User: The target is the toxin RelE from Bacillota: MKKYEIEFYEDKKGQSQIVDWIKELDSNPTKENKSTLKKLYYQMERLEYDGTFIGEPLVKQIEGKIWELRPIPNRVFFATLEDNQLILLHQFRKKSQKTPKREIEQAKRELVDWLERKKG

The starting nanobody is: EVQLVESGGGLVQPGGSLRLSCAASGFIFGLSDMSWVRQAPGKGLEWIGRIFLAGSTEYNPSLKSLVTISRDNSKNTLYLQMNSLRAEDTATYYCARNKKRSSPELDIWGQGTTVTVSS

The two are predicted to dock like this:
Amino acid sequence: MKKYEIEFYEDKKGQSQIVDWIKELDSNPTKENKSTLKKLYYQMERLEYDGTFIGEPLVKQIEGKIWELRPIPNRVFFATLEDNQLILLHQFRKKSQKTPKREIEQAKRELVDWLERKKG
Amino acid sequence: EVQLVESGGGLVQPGGSLRLSCAASGFIFGLSDMSWVRQAPGKGLEWIGRIFLAGSTEYNPSLKSLVTISRDNSKNTLYLQMNSLRAEDTATYYCARNKKRSSPELDIWGQGTTVTVSS
């Protein structure tokens, strides 16, 4: 049985980078975009069953409660919370010129913002 | 506009099989868990089962051997395969969207498609 609940982070304007990204892939169904969605949905379902216990290569702990989900070539940062909640924070593409510390700091800000507004 | 439209109902003989379809529009189908529910004439709603994002399923134990739920996310379509049908399976069959992932609550319903099992 599924034990974990996934939520998507929304900023103060109610916008979700993850949802917007998924919409973009869904609306332009190239072979690559369809493959990315399939990986993402599979990995989300695995998270819903077992949380972070699914382990590498699908998830990797980054720092504290911040983890990354790996629907390659993309990454999705998420956080583990109480009551078997998982919050997907934002996506970034690894093939672009990326700044791992910048993305980690963004994920931390998103988590703090979410906890302050949504209260778990 | 969020819509679910069932199709594939009709008259089928006892022992027969039928596949129902549910076309989804107006939302990101792949992000939603989806359910099938039926209602026999004069009876209450009976949950059949649900399917999760990547295709794993959960069934009403009393119907588990008779039904198979599947989905095609590229076609925004949910399916219900029913086998070895009996008169007691006569009902209106609804597809529905689960309000949240991993939640049993249903927030959007189709109009239903009627299956009649009779000789």

All structures and binding outcomes here are computed predictions, not measurements.

The first step is A54K/K100N. Binder A54 rests against target Y42 and E45, with a backbone hydrogen bond to E45, while binder K100 forms salt bridges with target E5 and E7. Is the pair harmful or helpful?

Advisor: Very harmful, the predictions suggest. No reliable pose emerges. Lysine may crowd alanine's site, and asparagine lacks the charge for salt bridges, but either mutation could be responsible.

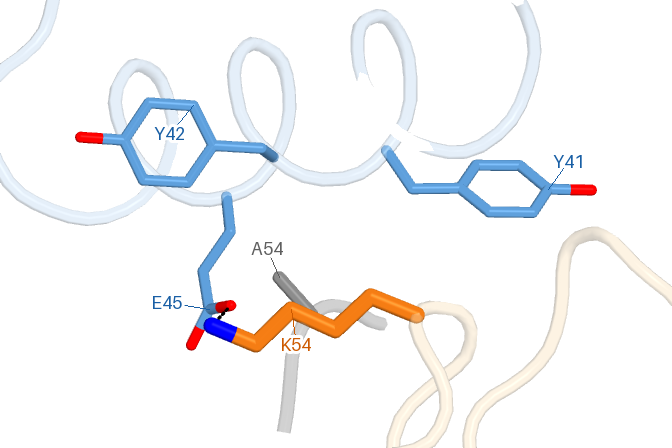
A54K beside target Y41, Y42 and E45, with the old side chain gray, the new one orange and target residues blue. The close-ups each come from a single predicted structure, whose polar contacts are dashed; the text follows the consensus of the predictions, so the two can differ.

User: Binder S56 hydrogen-bonds to target E45 and Y49, and binder S102 touches target K2. What would you anticipate from S56N/S102T?

Advisor: Essentially no predicted change, so the start remains the running best. Binder N56 bonds only to target E45, while binder T102 bonds to target E5. The salt bridge from binder D33 to target K2 disappears, but binder R101 reaches target E48, among other shifts. Gains and losses may cancel.

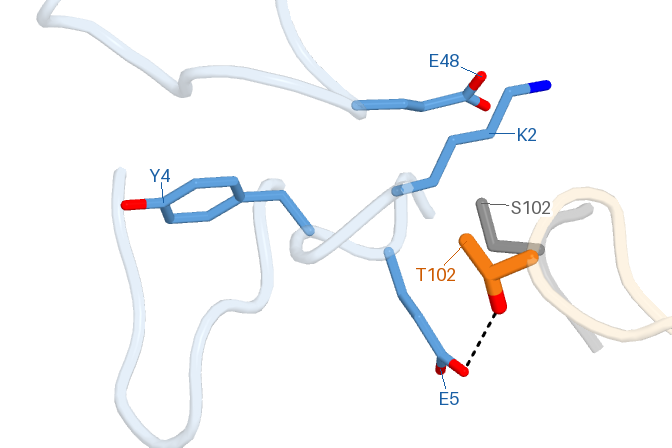
S102T with target K2, Y4, E5 and E48.

User: Binder I28 lies against target I22 and K23. Binder L53 meets target Y41 and M44, with a backbone bond to E45. Would I28D/L53N make binding worse or better?

Advisor: Far worse, as modelled, with no dependable placement. Both mutations put polar groups against largely nonpolar surfaces, which probably undermines packing.

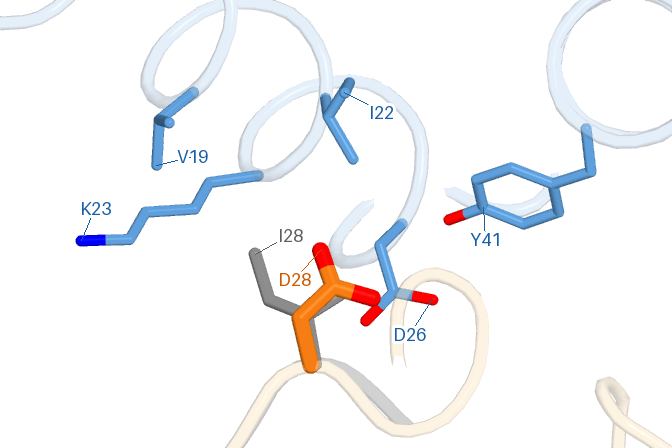
I28D overlaid on the earlier pose, with target V19, I22, K23, D26 and Y41.

User: Binder L31, in CDR1, nestles among target F8, I22 and Y41. Could L31D boost affinity?

Advisor: No, predicted binding drops sharply, and the pose becomes uncertain. Burying a carboxylate in this hydrophobic patch is likely costly.

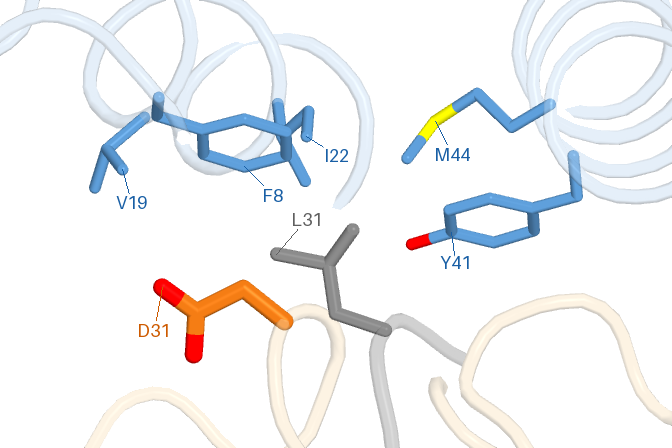
L31D among target F8, V19, I22, Y41 and M44.

User: Any binding penalty from S56N alone, at the CDR2 serine that bonds to target E45 and Y49?

Advisor: Yes, a large predicted penalty, with no trustworthy pose. Serine's small hydroxyl may fit more readily, yet asparagine is tolerated alongside S102T, so its effect seems to depend on context.

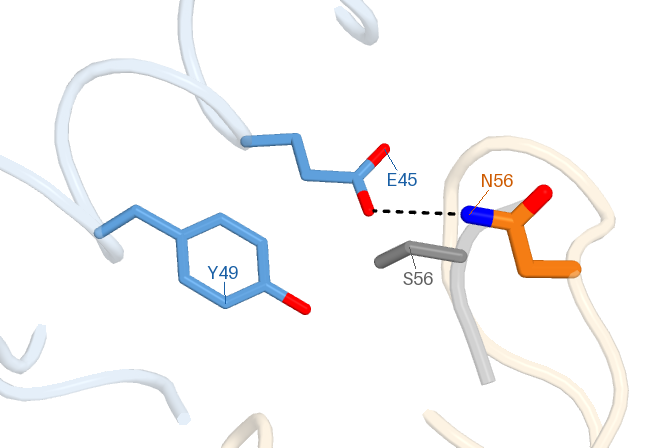
S56N near target E45 and Y49.

User: And S102T alone, at the CDR3 serine touching target K2: would you keep it or drop it?

Advisor: Drop it; computed binding suffers. Threonine leans on target E5 instead, and binder I28 slips from target I22 to V19. The contacts don't explain why S56N and S102T each hurt alone but are neutral together.

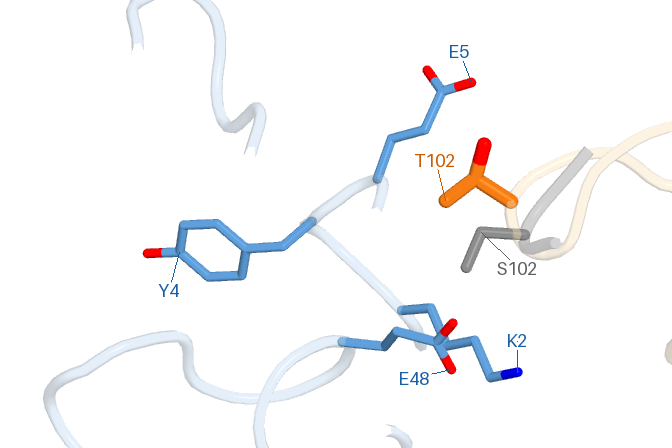
S102T beside target K2, Y4, E5 and E48.

User: Binder E58 only grazes target M1, while binder K100 pairs with target E5 and E7. Is E58I/K100Y harmful or helpful?

Advisor: Very harmful, by prediction, and no clear pose remains. Losing lysine's charge beside two glutamates is a plausible cause, though this pair doesn't isolate it.

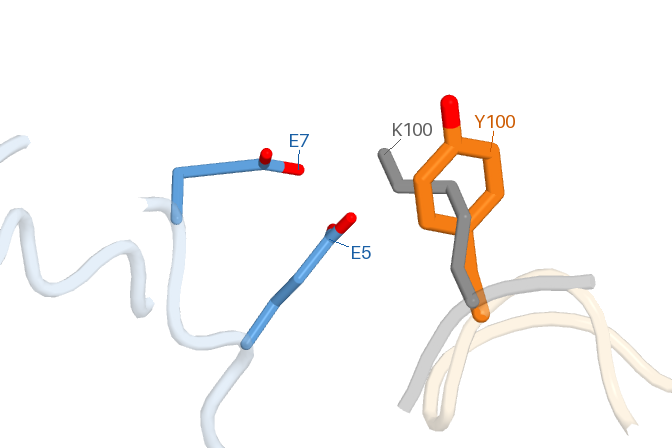
K100Y overlaid on the earlier pose, with target E5 and E7.

User: Binder D33, in CDR1, forms a salt bridge with target K2. What would you expect from D33V?

Advisor: A decline in predicted binding. The pose is unresolved, but valine cannot pair with lysine, which probably accounts for the loss.

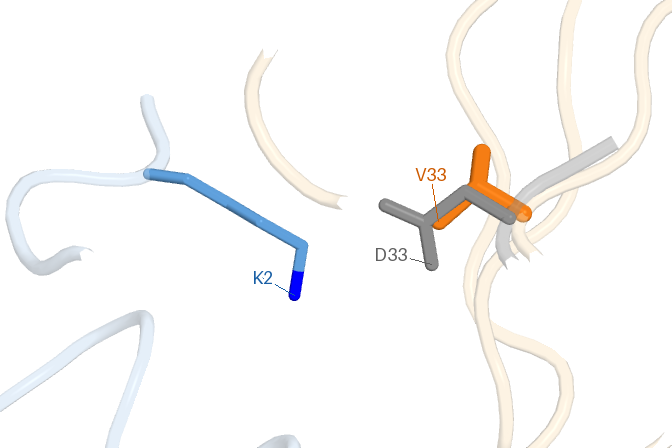
D33V next to target K2.

User: Would L31F, replacing the leucine against target F8, I22 and Y41, make binding worse or better?

Advisor: Worse, in the model, with no convincing pose. Being hydrophobic is apparently not enough here: the rigid ring may be too bulky for a site that suits leucine.

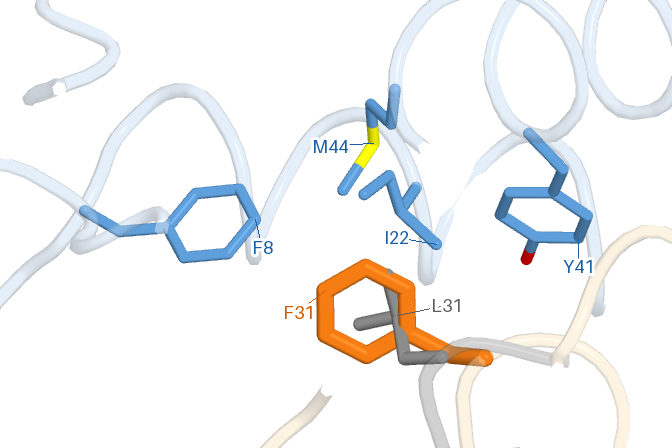
L31F among target F8, I22, Y41 and M44.

User: In CDR2, binder L53 contacts target Y41, M44 and E45, and binder E58 skims target M1. Could L53I/E58M boost affinity?

Advisor: Yes, it is predicted to, and this becomes the running best. Binder I53 still meets target Y41 and M44 but loses the backbone bond to E45; binder M58 makes no lasting contact. Binder R101 trades its bond to target I6 for packing against E48, and binder S102 bonds to target E5. Isoleucine's shape may help, or shedding a negative charge near an acidic surface may; the two aren't separable.

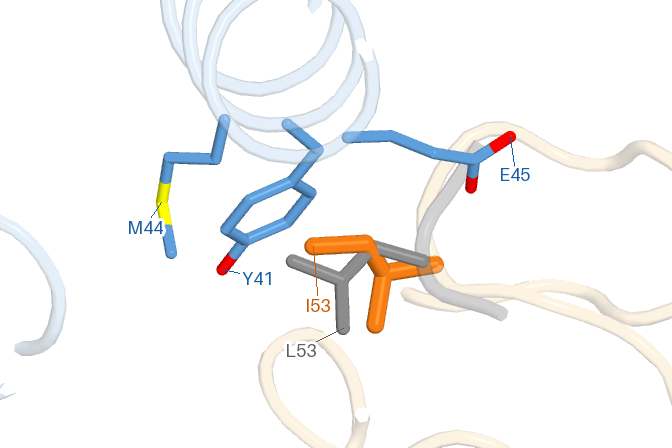
L53I with target Y41, M44 and E45.

User: Binder F52 now rests on target K2, and binder I53 on target Y41 and M44. Any penalty from F52D/I53Q?

Advisor: Yes, a heavy one in the predictions, leaving no reliable pose. Aspartate may be repelled by target E45, and glutamine may suit the nonpolar patch poorly.

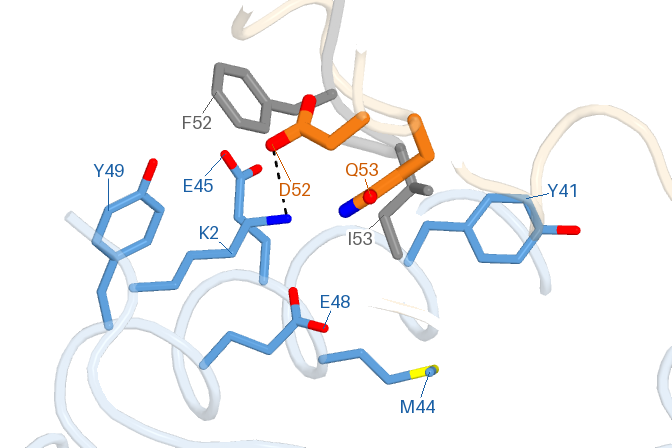
F52D/I53Q with target K2, Y41, M44, E45, E48 and Y49.

User: In the running best, binder S102 hydrogen-bonds to target E5. Would you keep or drop S102T here?

Advisor: Keep it; predicted binding improves, making L53I/E58M/S102T the running best. Threonine packs against target E5, and binder I53 gains the backbone bond to target E45. Since the same mutation hurts the starting design, its value seems to depend on how CDR2 sits.

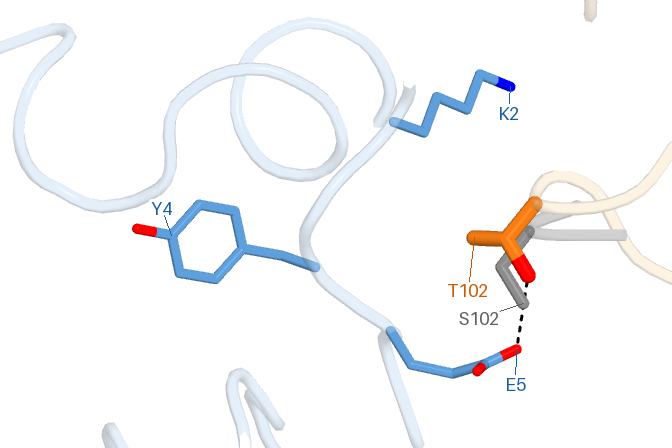
S102T near target K2, Y4 and E5.

User: Binder F52, in CDR2, now lies against target K2 and E45. Is F52G harmful or helpful?

Advisor: Helpful, according to the predictions, so it joins the running best. Glycine hardly reaches either residue, but binder S56 gains a backbone bond to target E45, and binder R101 bonds to the backbone of target I6 again. Removing the ring may let the loops settle closer, although binder D33 also approaches the like-charged target E48.

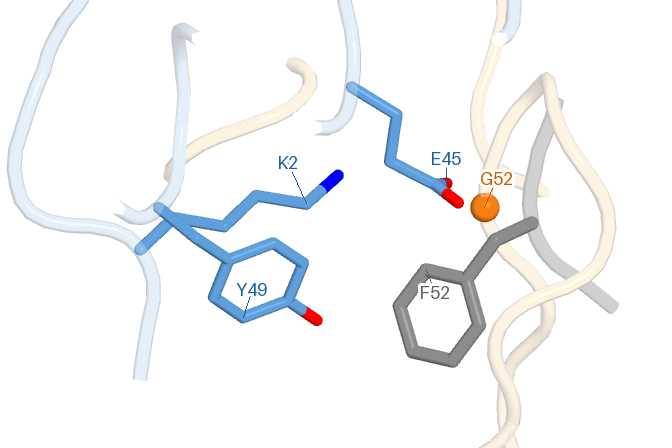
F52G beside target K2, E45 and Y49.

User: With binder G52 just brushing target K2 and E45, what would you anticipate from G52R?

Advisor: A steep predicted decline. Arginine presses against both, bringing its positive charge near target K2, and binder I53 loses its backbone bond to target E45. Repulsion and bulk probably both contribute.

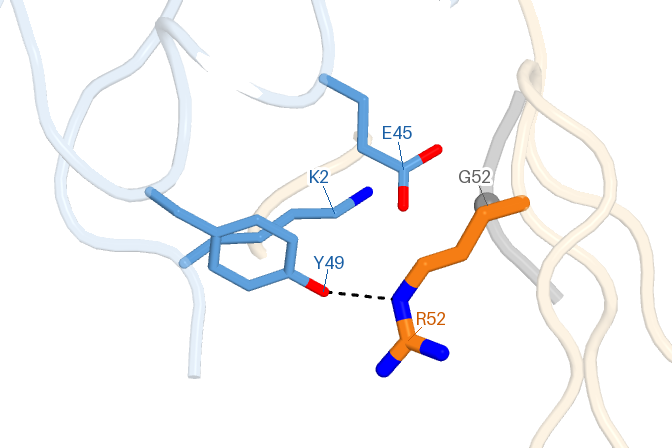
G52R beside target K2, E45 and Y49.

User: Binder I28 touches target K23, and binder A54 sits against target Y42 and E45. Would I28Q/A54Y make binding worse or better?

Advisor: Worse, as computed. Both positions keep those contacts, and tyrosine adds target K38 and Y41. The salt bridge to target E5 passes from binder K100 to binder R101. The larger ring may nudge the interface, but the contacts offer no clear explanation.

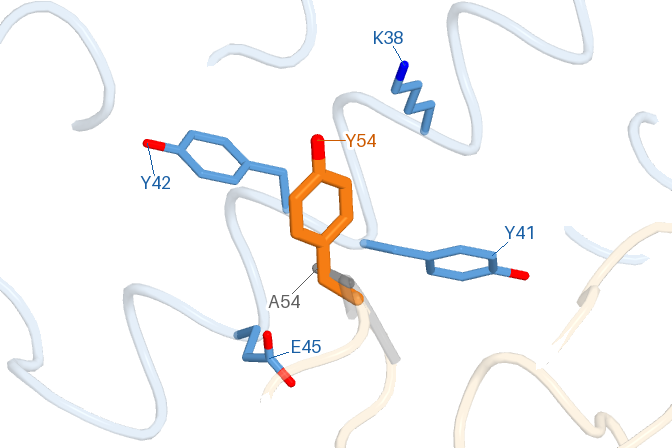
A54Y with target K38, Y41, Y42 and E45.

User: Binder L31 sits among target F8, I22, Y41 and M44. Binder D33 pairs with target K2, close to target E45 and E48. Could L31D/D33G boost affinity?

Advisor: No, modelled binding falls a long way, with no credible pose. Any relief from repulsion is probably outweighed by putting a charge in the hydrophobic patch and losing the salt bridge.

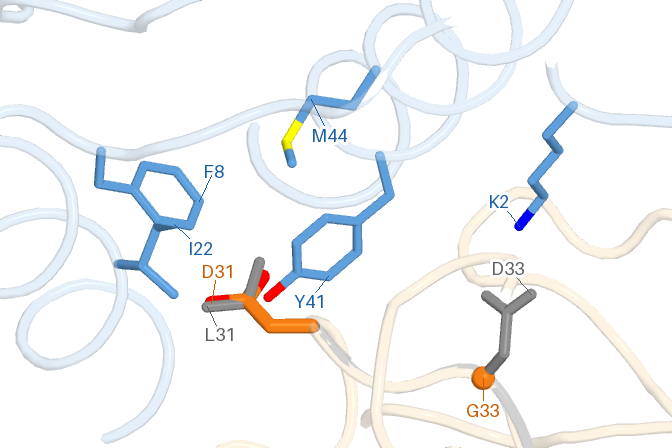
L31D/D33G overlaid on the earlier pose, with target K2, F8, I22, Y41 and M44.

User: Which design ranks highest overall, and what does this target want?

Advisor: F52G/L53I/E58M/S102T, which has a confident modelled interface and is predicted to bind far better than the start: EVQLVESGGGLVQPGGSLRLSCAASGFIFGLSDMSWVRQAPGKGLEWIGRIGIAGSTMYNPSLKSLVTISRDNSKNTLYLQMNSLRAEDTATYYCARNKKRTSPELDIWGQGTTVTVSS

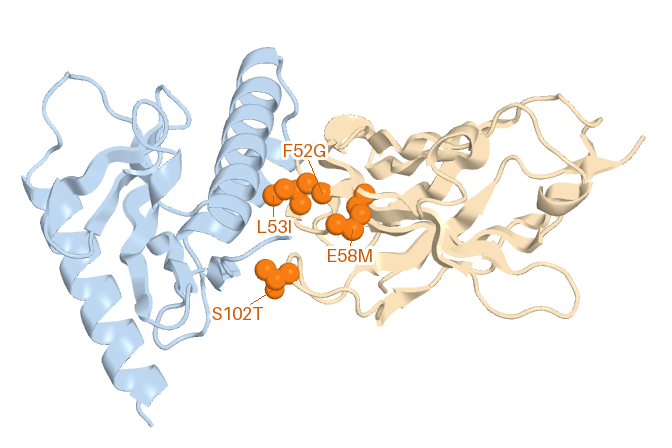
The final complex, with the target pale blue, the binder pale orange and side chains that differ from the start as orange spheres.

The predictions favor medium-sized aliphatic side chains at the core: binder L31 against target F8, I22, Y41 and M44, and binder I53 against target Y41 and M44, with binder I28 nearby on target K23. Around target E45 they favor small binder residues, G52, A54 and S56, which seem to leave room for CDR2's backbone hydrogen bonds.

They also favor complementary charges: binder D33 with target K2, binder K100 with target E5, and binder R101 with target E48, although that arginine is never varied. Binder T102 helps only once L53I/E58M is present, and the evidence for binder positions 28, 53, 54, 58 and 100 comes solely from paired mutations.

In the binder, the predictions argue against aspartate or phenylalanine at 31, arginine at 52 and losing the acid at 33. More tentatively, they disfavor polar residues at 28 and 53, bulk at 54, asparagine at 56 and removing the positive charge at 100.